Notes on a minibinder for a bacterial DUF123 domain-containing protein

The target is a DUF123 domain-containing protein from bacteria.

Target sequence: MGMQHGTYALILSCSMHAVVQIGRLGCVQLQSGYYVYVGSAFGPGGIAARLAHHVKVTPRPHWHVDYLRAHAVLEEVWYTDDPVRREHAWAALFAQARGASIPLVGFGSSDCRCVSHLWRFQTRPSRSSFQRRLRRHAMAAMTHLTLT

Starting binder sequence: MARSENEERQDALMEFVLEFAVDSFRRLARNADKVSDEEIESHARFLRETRDFVRESGSDKLRDSFRLMLELLREARRLRRAAARRRRRRRRR

Modelled complex:
């Protein structure tokens, strides 16, 4: 009966260059292009609460990605309500994606072995390509939220 | 002042998030006799954390979704209290 749990990815766009301090982790050198952040929402408010937070731009950052939101536009949210925690599996798919680069090691991954949960791409990540990769790895399909 | 393109984008994304959340509030009310304190609190917190955004937005869709979820939470609490009273009476018999 609780709020649905799941895994999500934030698709951010950046149209300018900026140096952004990420709490005590270090700095991100933002460049024009697209940034993908992967997280999970297995806390009490589930997917809905976590996505509601990320839609807003907050003056008091809590998550590493919150520091980027003043400089990058949230374009899309990809999510799944798969009861299995898929954060690391999704991270592995983005890490292996063609054109992926890592702006800051340790971003969003302080309590796991992933190198990062943030990737930069020159071009907008393909929804259909990601769905195909999920299917090949026998993971549940994702749902996407976009304004276009 | 007219809302910016970014504010309109935020409104549209939040509209979808709240529509998604309504399903959870419907399940909460439908299953009120089985709902824990933690589940009630997580739904209450969700409303508290989205209230200001909804109030500052001009979106009727956001207001309607928020109002519905608030009504469902109130109903869930009422039904849960009634179920608890019935359980106490049965134990005394």
């Amino acid at each position: 009966m609780g709020m649905q749990h799941g895994t999500y990815a934030l698709i951010l766009s950046c149209s300018m260059h900026a140096v952004v301090q990420i709490g005590r982790l270090g700095c991100v050198q933002l460049q024009s292009g697209y940034y993908v952040y992967v997280g999970s929402a297995f806390g009490p408010g589930g997917i809905a609460a976590r996505l509601a937070h990320h839609v807003k731009v907050t003056p008091r950052p809590h998550w590493h990605v919150d520091y980027l939101r003043a400089h990058a536009v949230l374009e899309e949210v990809w999510y799944t309500d798969d009861p299995v925690r898929r954060e690391h599996a999704w991270a592995a798919l983005f890490a292996q994606a063609r054109g992926a680069s890592i702006p800051l090691v340790g971003f969003g991954s302080s309590d796991c072995r992933c190198v990062s949960h943030l990737w930069r791409f020159q071009t907008r990540p393909s929804r259909s390509s990601f769905q195909r990769r999920l299917r090949r790895h026998a993971m549940a399909a994702m749902t996407h939220l976009t304004l276009t | 002042m007219a809302r910016s393109e970014n504010e309109e984008r935020q409104d549209a994304l939040m509209e979808f998030v709240l529509e998604f959340a309504v399903d959870s509030f419907r399940r909460l009310a439908r299953n009120a006799d089985k709902v824990s304190d933690e589940e009630i609190e997580s739904h209450a917190r969700f409303l508290r954390e989205t209230r200001d955004f909804v109030r500052e937005s001009g979106s009727d869709k956001l207001r309607d979704s928020f109002r519905l979820m608030l009504e469902l939470l109130r109903e869930a609490r009422r039904l849960r209290r009634a179920a608890a009273r019935r359980r106490r009476r049965r134990r005394r018999r």

Every structure and effect reported here is computed, not measured.

Honestly, the binder's Phe20 to Trp mutant looks like a large step backward in the prediction. Phe20, on the binder's first helix, rests against target Gln4, Ile47, Ala48 and Tyr79. Trp keeps the last three but trades Gln4 for target Leu51. Distant contacts shift too: binder Arg9 leaves target Leu147, and binder Gln10 moves from target Val55 to the backbone of Val57. The larger ring may fit only by nudging the whole binder. The starting design remains the parent sequence, on which each mutant is built until a better one replaces it.

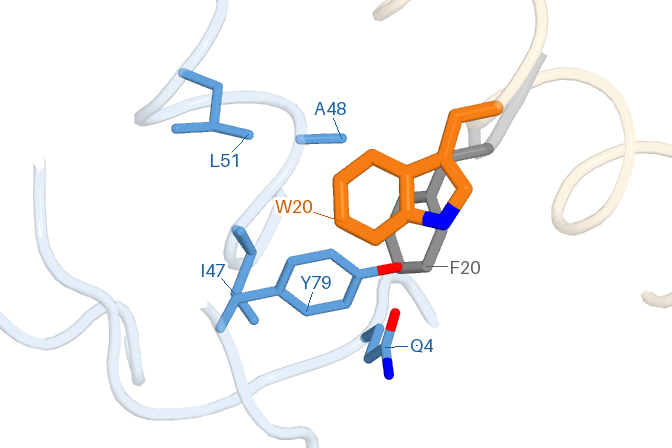
Binder Phe20 to Trp, with the old side chain in gray, the new one in orange, and target Gln4, Ile47, Ala48, Leu51 and Tyr79 in blue. In every panel, a dashed line is a polar contact in that particular model; the text goes by what most predictions agree on, which may be fewer bonds.

By the model's reckoning, the Arg9 to Met mutant is a much weaker binder than the parent sequence. Arg9, early in the first helix, lies against target Val73 and Leu147, whereas Met touches target Thr148 instead. The binder also loses contacts with target Met1 and Pro44 and a hydrogen bond to target Gly2, which suggests a disturbance well beyond the swapped residue.

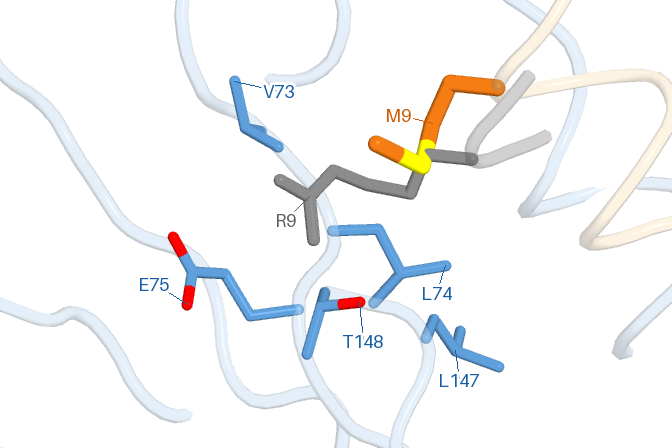
Binder Arg9 to Met, with target Val73, Leu147 and Thr148.

Let's talk about Arg9 to Val. It badly hurts predicted binding to the target. The model cannot place this mutant reliably, so there are no new contacts to compare. Valine is short and branches next to the backbone, which suits helices poorly, and it may fail to reach target Val73 and Leu147 as Arg does.

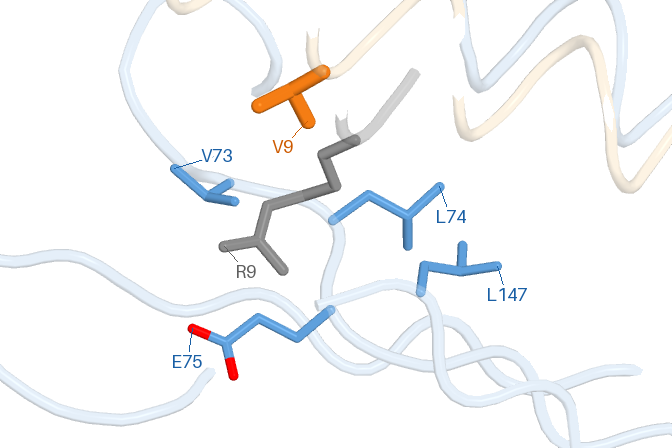
Binder Arg9 to Val, with target Val73, Leu74, Glu75 and Leu147.

When Arg9 to Ile is introduced into the parent sequence, modelled binding declines sharply. Ile touches target Val73 and Leu147 just as Arg does, so the contacts do not explain the loss. It shares valine's branching near the backbone, which could be awkward in this stretch of helix.

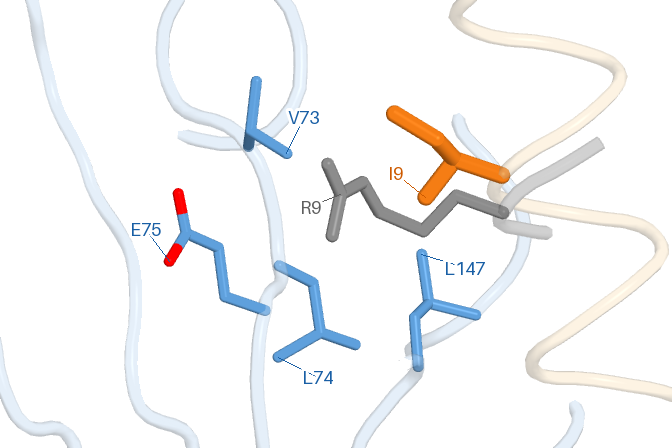
Binder Arg9 to Ile, with target Val73, Leu74, Glu75 and Leu147.

The Glu38 to Leu mutant's predicted grip on the target is no tighter or looser than before. Position 38 is on the binder's second helix, and neither side chain makes a lasting contact with the target. That probably explains why trading a charge for a hydrophobic group matters so little. The swap is not kept.

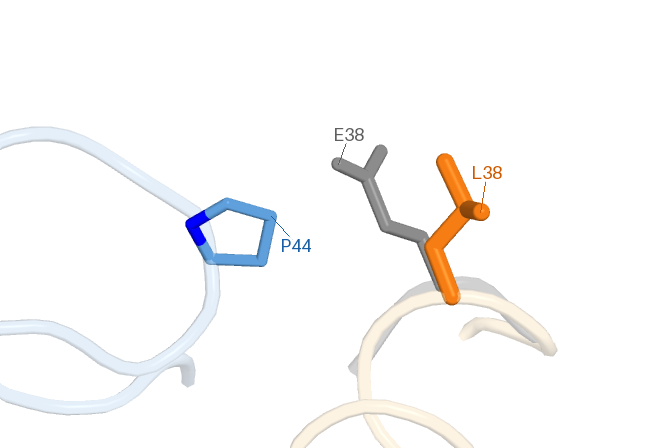
Binder Glu38 to Leu, with target Pro44.

Honestly, the Met14 to Trp mutant looks like a major setback in the model. Met14, on the binder's first helix, nestles against target Ala52, Val55 and Lys56, around the end of a target helix. With Trp, no trustworthy arrangement of the complex emerges. A flexible chain can presumably follow this surface where a broad, rigid ring cannot.

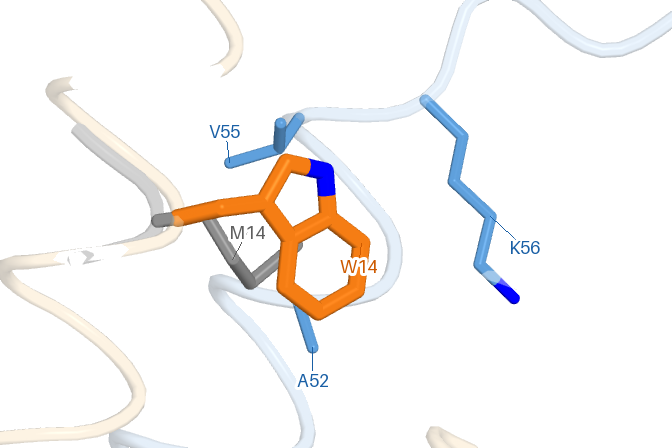
Binder Met14 to Trp, with target Ala52, Val55 and Lys56.

By the model's reckoning, the Phe20 to Arg mutant is a far weaker binder than the parent sequence. Its placement on the target is uncertain. The swap removes the ring that meets target Ile47, Ala48 and Tyr79, and burying a charge against that largely nonpolar patch is likely to be costly.

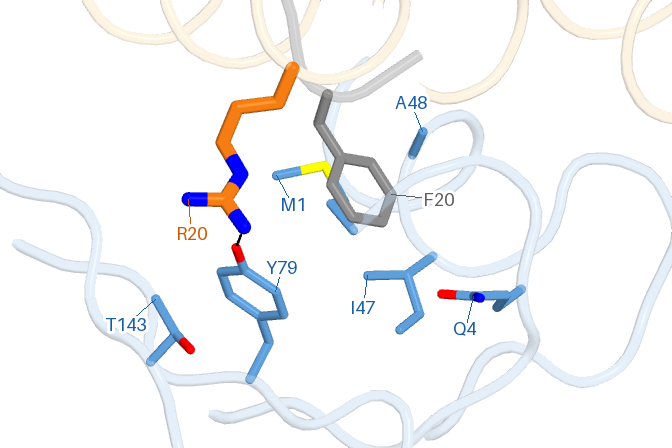
Binder Phe20 to Arg, with target Gln4, Ile47, Ala48 and Tyr79.

Let's talk about Arg9 to Leu. It leaves predicted binding essentially unchanged. Leu keeps the contact with target Leu147 and gives up target Val73. A positive charge therefore seems dispensable here, yet hydrophobicity alone is not enough, given Met, Val and Ile. Leucine's particular shape and ease in a helix may be what is tolerated. Arg9 stays.

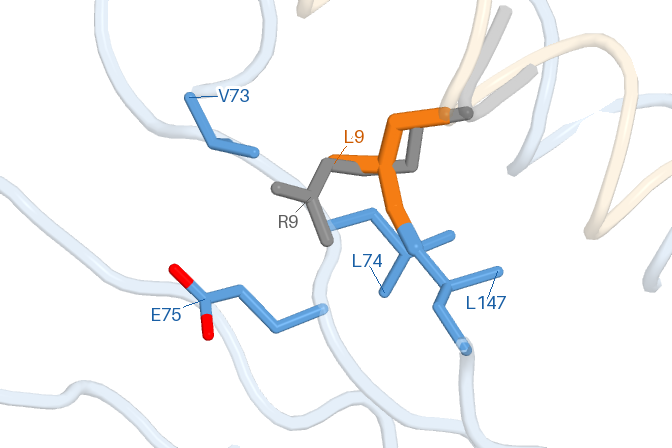
Binder Arg9 to Leu, with target Val73, Leu74, Glu75 and Leu147.

When Glu39 to Arg is introduced into the parent sequence, computed binding falls steeply. Glu39, on the second helix, sits against target Met1 and Gly2 and hydrogen bonds to the Gly2 backbone. Arg holds no consistent contact, and binder Phe20 slips from target Gln4, Ile47 and Ala48 toward Leu145. A carboxylate can accept hydrogen bonds from backbone amides and arginine's side chain cannot, so the swap plausibly releases an anchor.

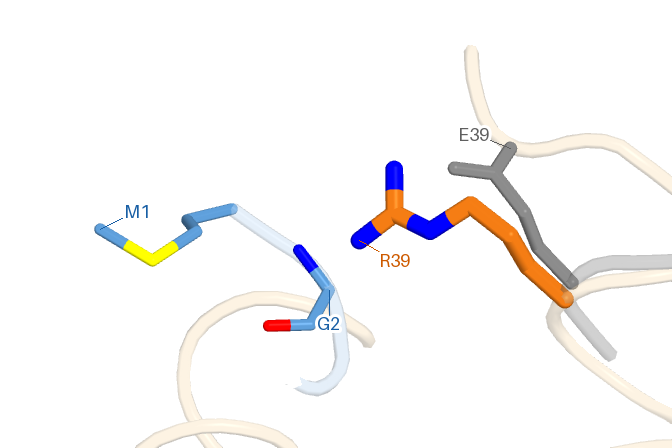
Binder Glu39 to Arg, with target Met1 and Gly2.

The Gln10 to Met mutant's modelled grip on the target is looser than before. Gln10, on the first helix, touches target Val55, and Met reaches both Val55 and target Leu74. Binder Phe53 also picks up Val55, while binder Met14 loses target Lys56. The added nonpolar contact brings no benefit, perhaps because it unsettles the neighboring Met14.

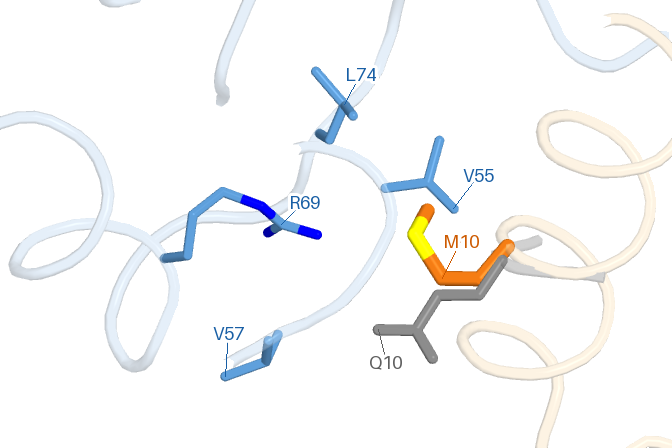
Binder Gln10 to Met, with target Val55, Val57, Arg69 and Leu74.

Honestly, the Glu39 to Asp mutant looks like an improvement in the prediction. Where Glu hydrogen bonds only to the backbone of target Gly2, Asp bonds to the backbones of both Met1 and Gly2 and still leans on Met1. Binder Phe25 loses its contact with target Met3. The shorter side chain appears to position the same negative charge better against the start of the target chain. Asp39 is carried forward in the new parent sequence.

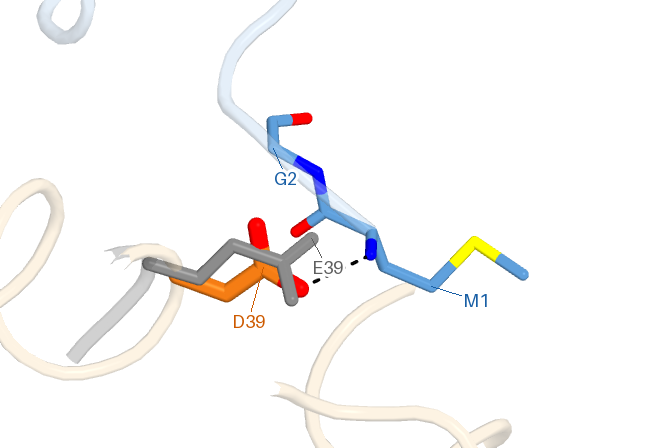
Binder Glu39 to Asp, with target Met1 and Gly2.

By the model's reckoning, the Phe46 to Tyr mutant is a much weaker binder than the new parent sequence. Both rings extend from the second helix to target Met3, Ala48 and Ala49, so the contacts alone offer no explanation. One possibility is that the added hydroxyl ends up in a snug nonpolar spot without a hydrogen bond partner.

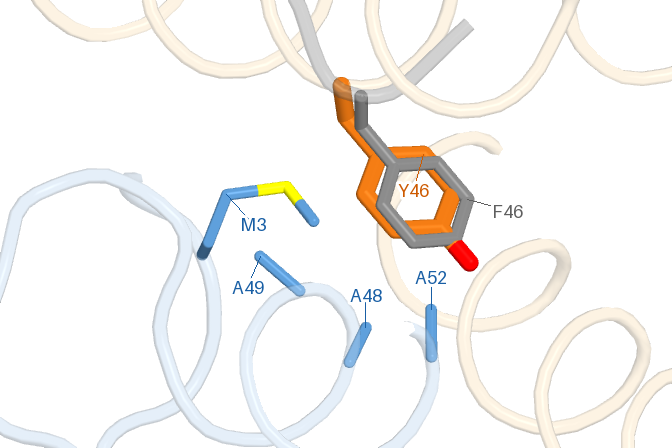
Binder Phe46 to Tyr, with target Met3, Ala48, Ala49 and Ala52.

Let's talk about Phe46 to Arg. It is predicted to hurt binding severely. The model no longer settles on a dependable complex. Target Met3, Ala48 and Ala49 offer little to compensate a buried charge, and together with the Tyr mutant this suggests that the site disfavors polar groups.

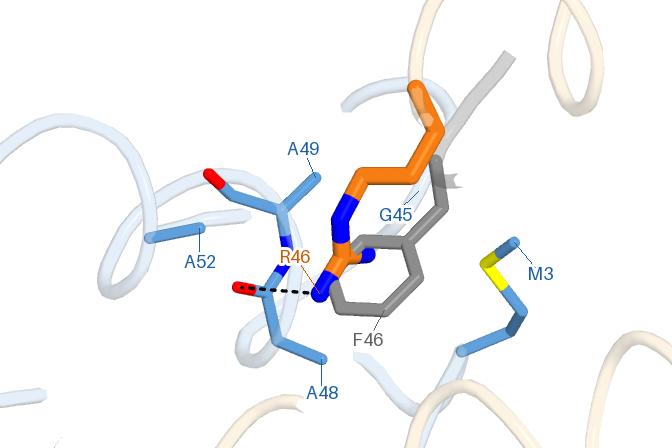
Binder Phe46 to Arg, with target Met3, Gly45, Ala48, Ala49 and Ala52.

When His43 to Asn is introduced into the parent sequence, predicted binding declines. His43 lies between Asp39 and Phe46 along the binder's second helix and touches target Gly2 and Met3. Asn retains only Met3. The smaller amide probably covers this target segment less well than the ring does.

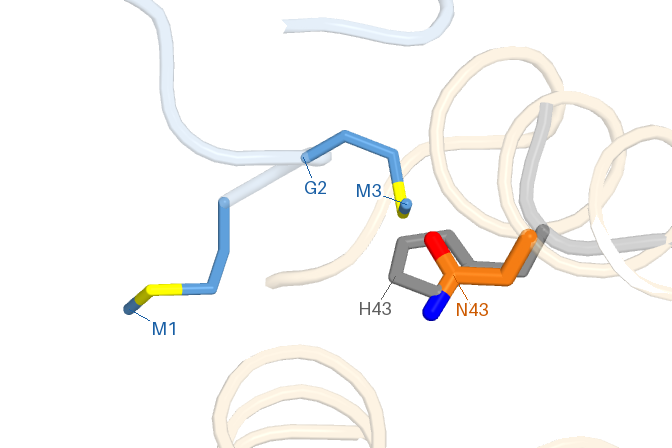
Binder His43 to Asn, with target Met1, Gly2 and Met3.

The Phe16 to Gly mutant's computed grip on the target is tighter than before. Phe16, on the first helix, presses against target Leu145, which Gly only grazes. Meanwhile binder Gln10 gains a hydrogen bond to the backbone of target Val55, binder Leu13 reaches target Thr146, and binder Phe20 reaches target Asp81. Glycine usually destabilizes helices, but removing the ring may let this one settle more closely onto the target. Gly16 joins Asp39 in the parent sequence.

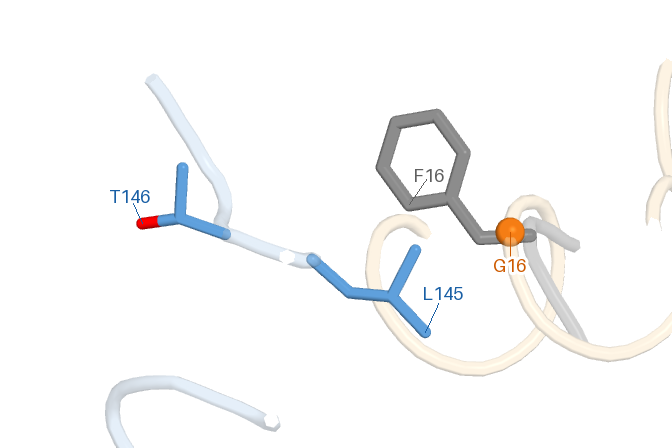
Binder Phe16 to Gly, with target Leu145 and Thr146.

Honestly, the Ser42 to Glu mutant looks like a wash in the model. Ser42, on the second helix, touches target Pro44. Glu instead contacts target Met3 and Gly45 and hydrogen bonds to both backbones. The cost of stripping water from a carboxylate and fixing a long side chain may cancel the new bonds. Ser42 stays.

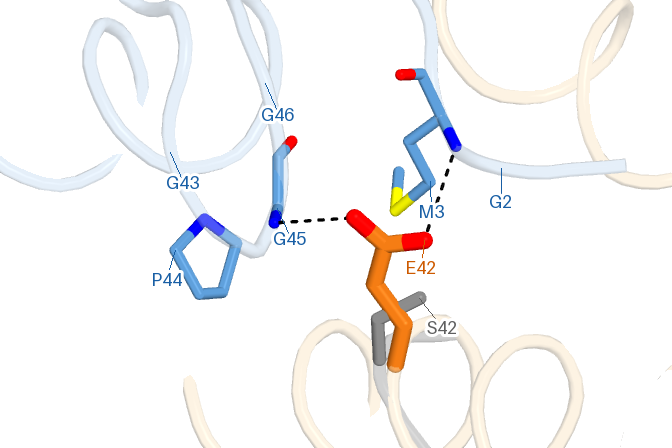
Binder Ser42 to Glu, with target Met3, Pro44 and Gly45.

By the model's reckoning, the Glu5 to Pro mutant is about as good a binder as the parent sequence. Neither residue engages the target consistently. Position 5 is near the beginning of the binder's first helix, where proline is probably easier to accommodate than in the middle. The swap is not kept.

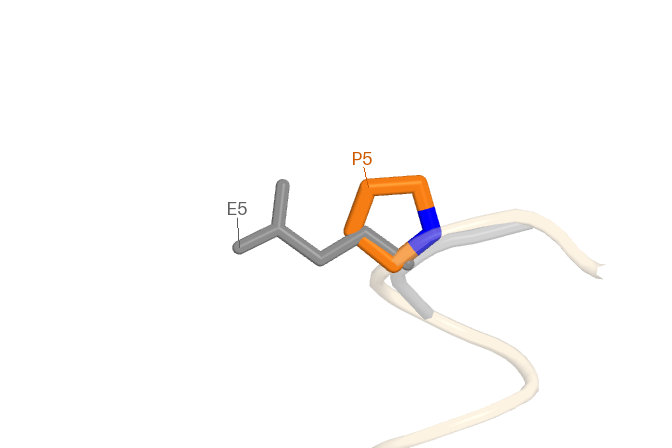
Binder Glu5 to Pro, with no target residue close enough to be drawn.

The best design overall carries Glu39 to Asp and Phe16 to Gly. It is predicted to bind far better than the starting design, and its interface is modelled with confidence.

Final binder sequence: MARSENEERQDALMEGVLEFAVDSFRRLARNADKVSDEDIESHARFLRETRDFVRESGSDKLRDSFRLMLELLREARRLRRAAARRRRRRRRR

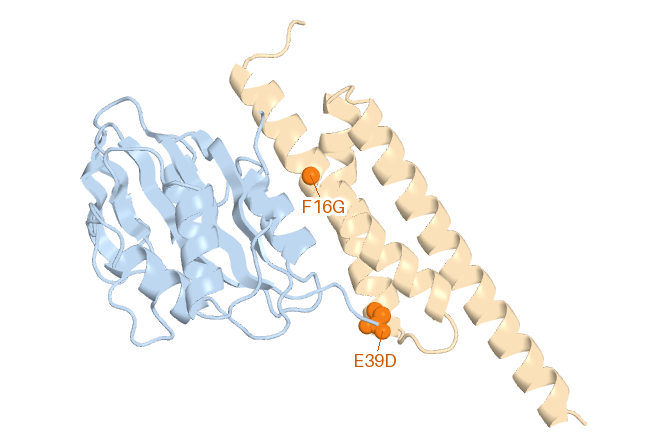
The final complex, with the target in pale blue, the binder in pale orange, and the changed binder residues Gly16 and Asp39 as orange spheres.

The predictions favor a binder whose two helices present a closely fitted nonpolar surface around target Ala48. Binder Phe20 meets target Ile47, Ala48 and Tyr79, and binder Phe46 meets target Met3, Ala48 and Ala49. Both positions prefer phenylalanine to the larger or more polar replacements tried. Binder position 14 prefers flexible Met to Trp beside target Ala52, Val55 and Lys56. Binder Leu13 and Val17 extend this surface, though neither is tested.

Around that core, the predictions favor a short acidic side chain at binder position 39 for the backbone of target Met1 and Gly2, His over Asn at binder position 43, and Gly over Phe at binder position 16. Binder position 10 does better with Gln, which hydrogen bonds to target Val55 in the final model, than with Met. Binder position 9 accepts Leu or Arg, the latter forming a salt bridge with target Glu75 in the final model. Binder positions 5, 38 and 42 tolerate the one swap tried at each.

The models argue against giving the binder Trp at 14 or 20, Arg at 20, 39 or 46, Tyr at 46, or Met, Val or Ile at 9. They also caution against judging a swap by its own contacts, since a side chain that touches more of the target can bring no gain, and removing one can improve the predicted fit of its neighbors.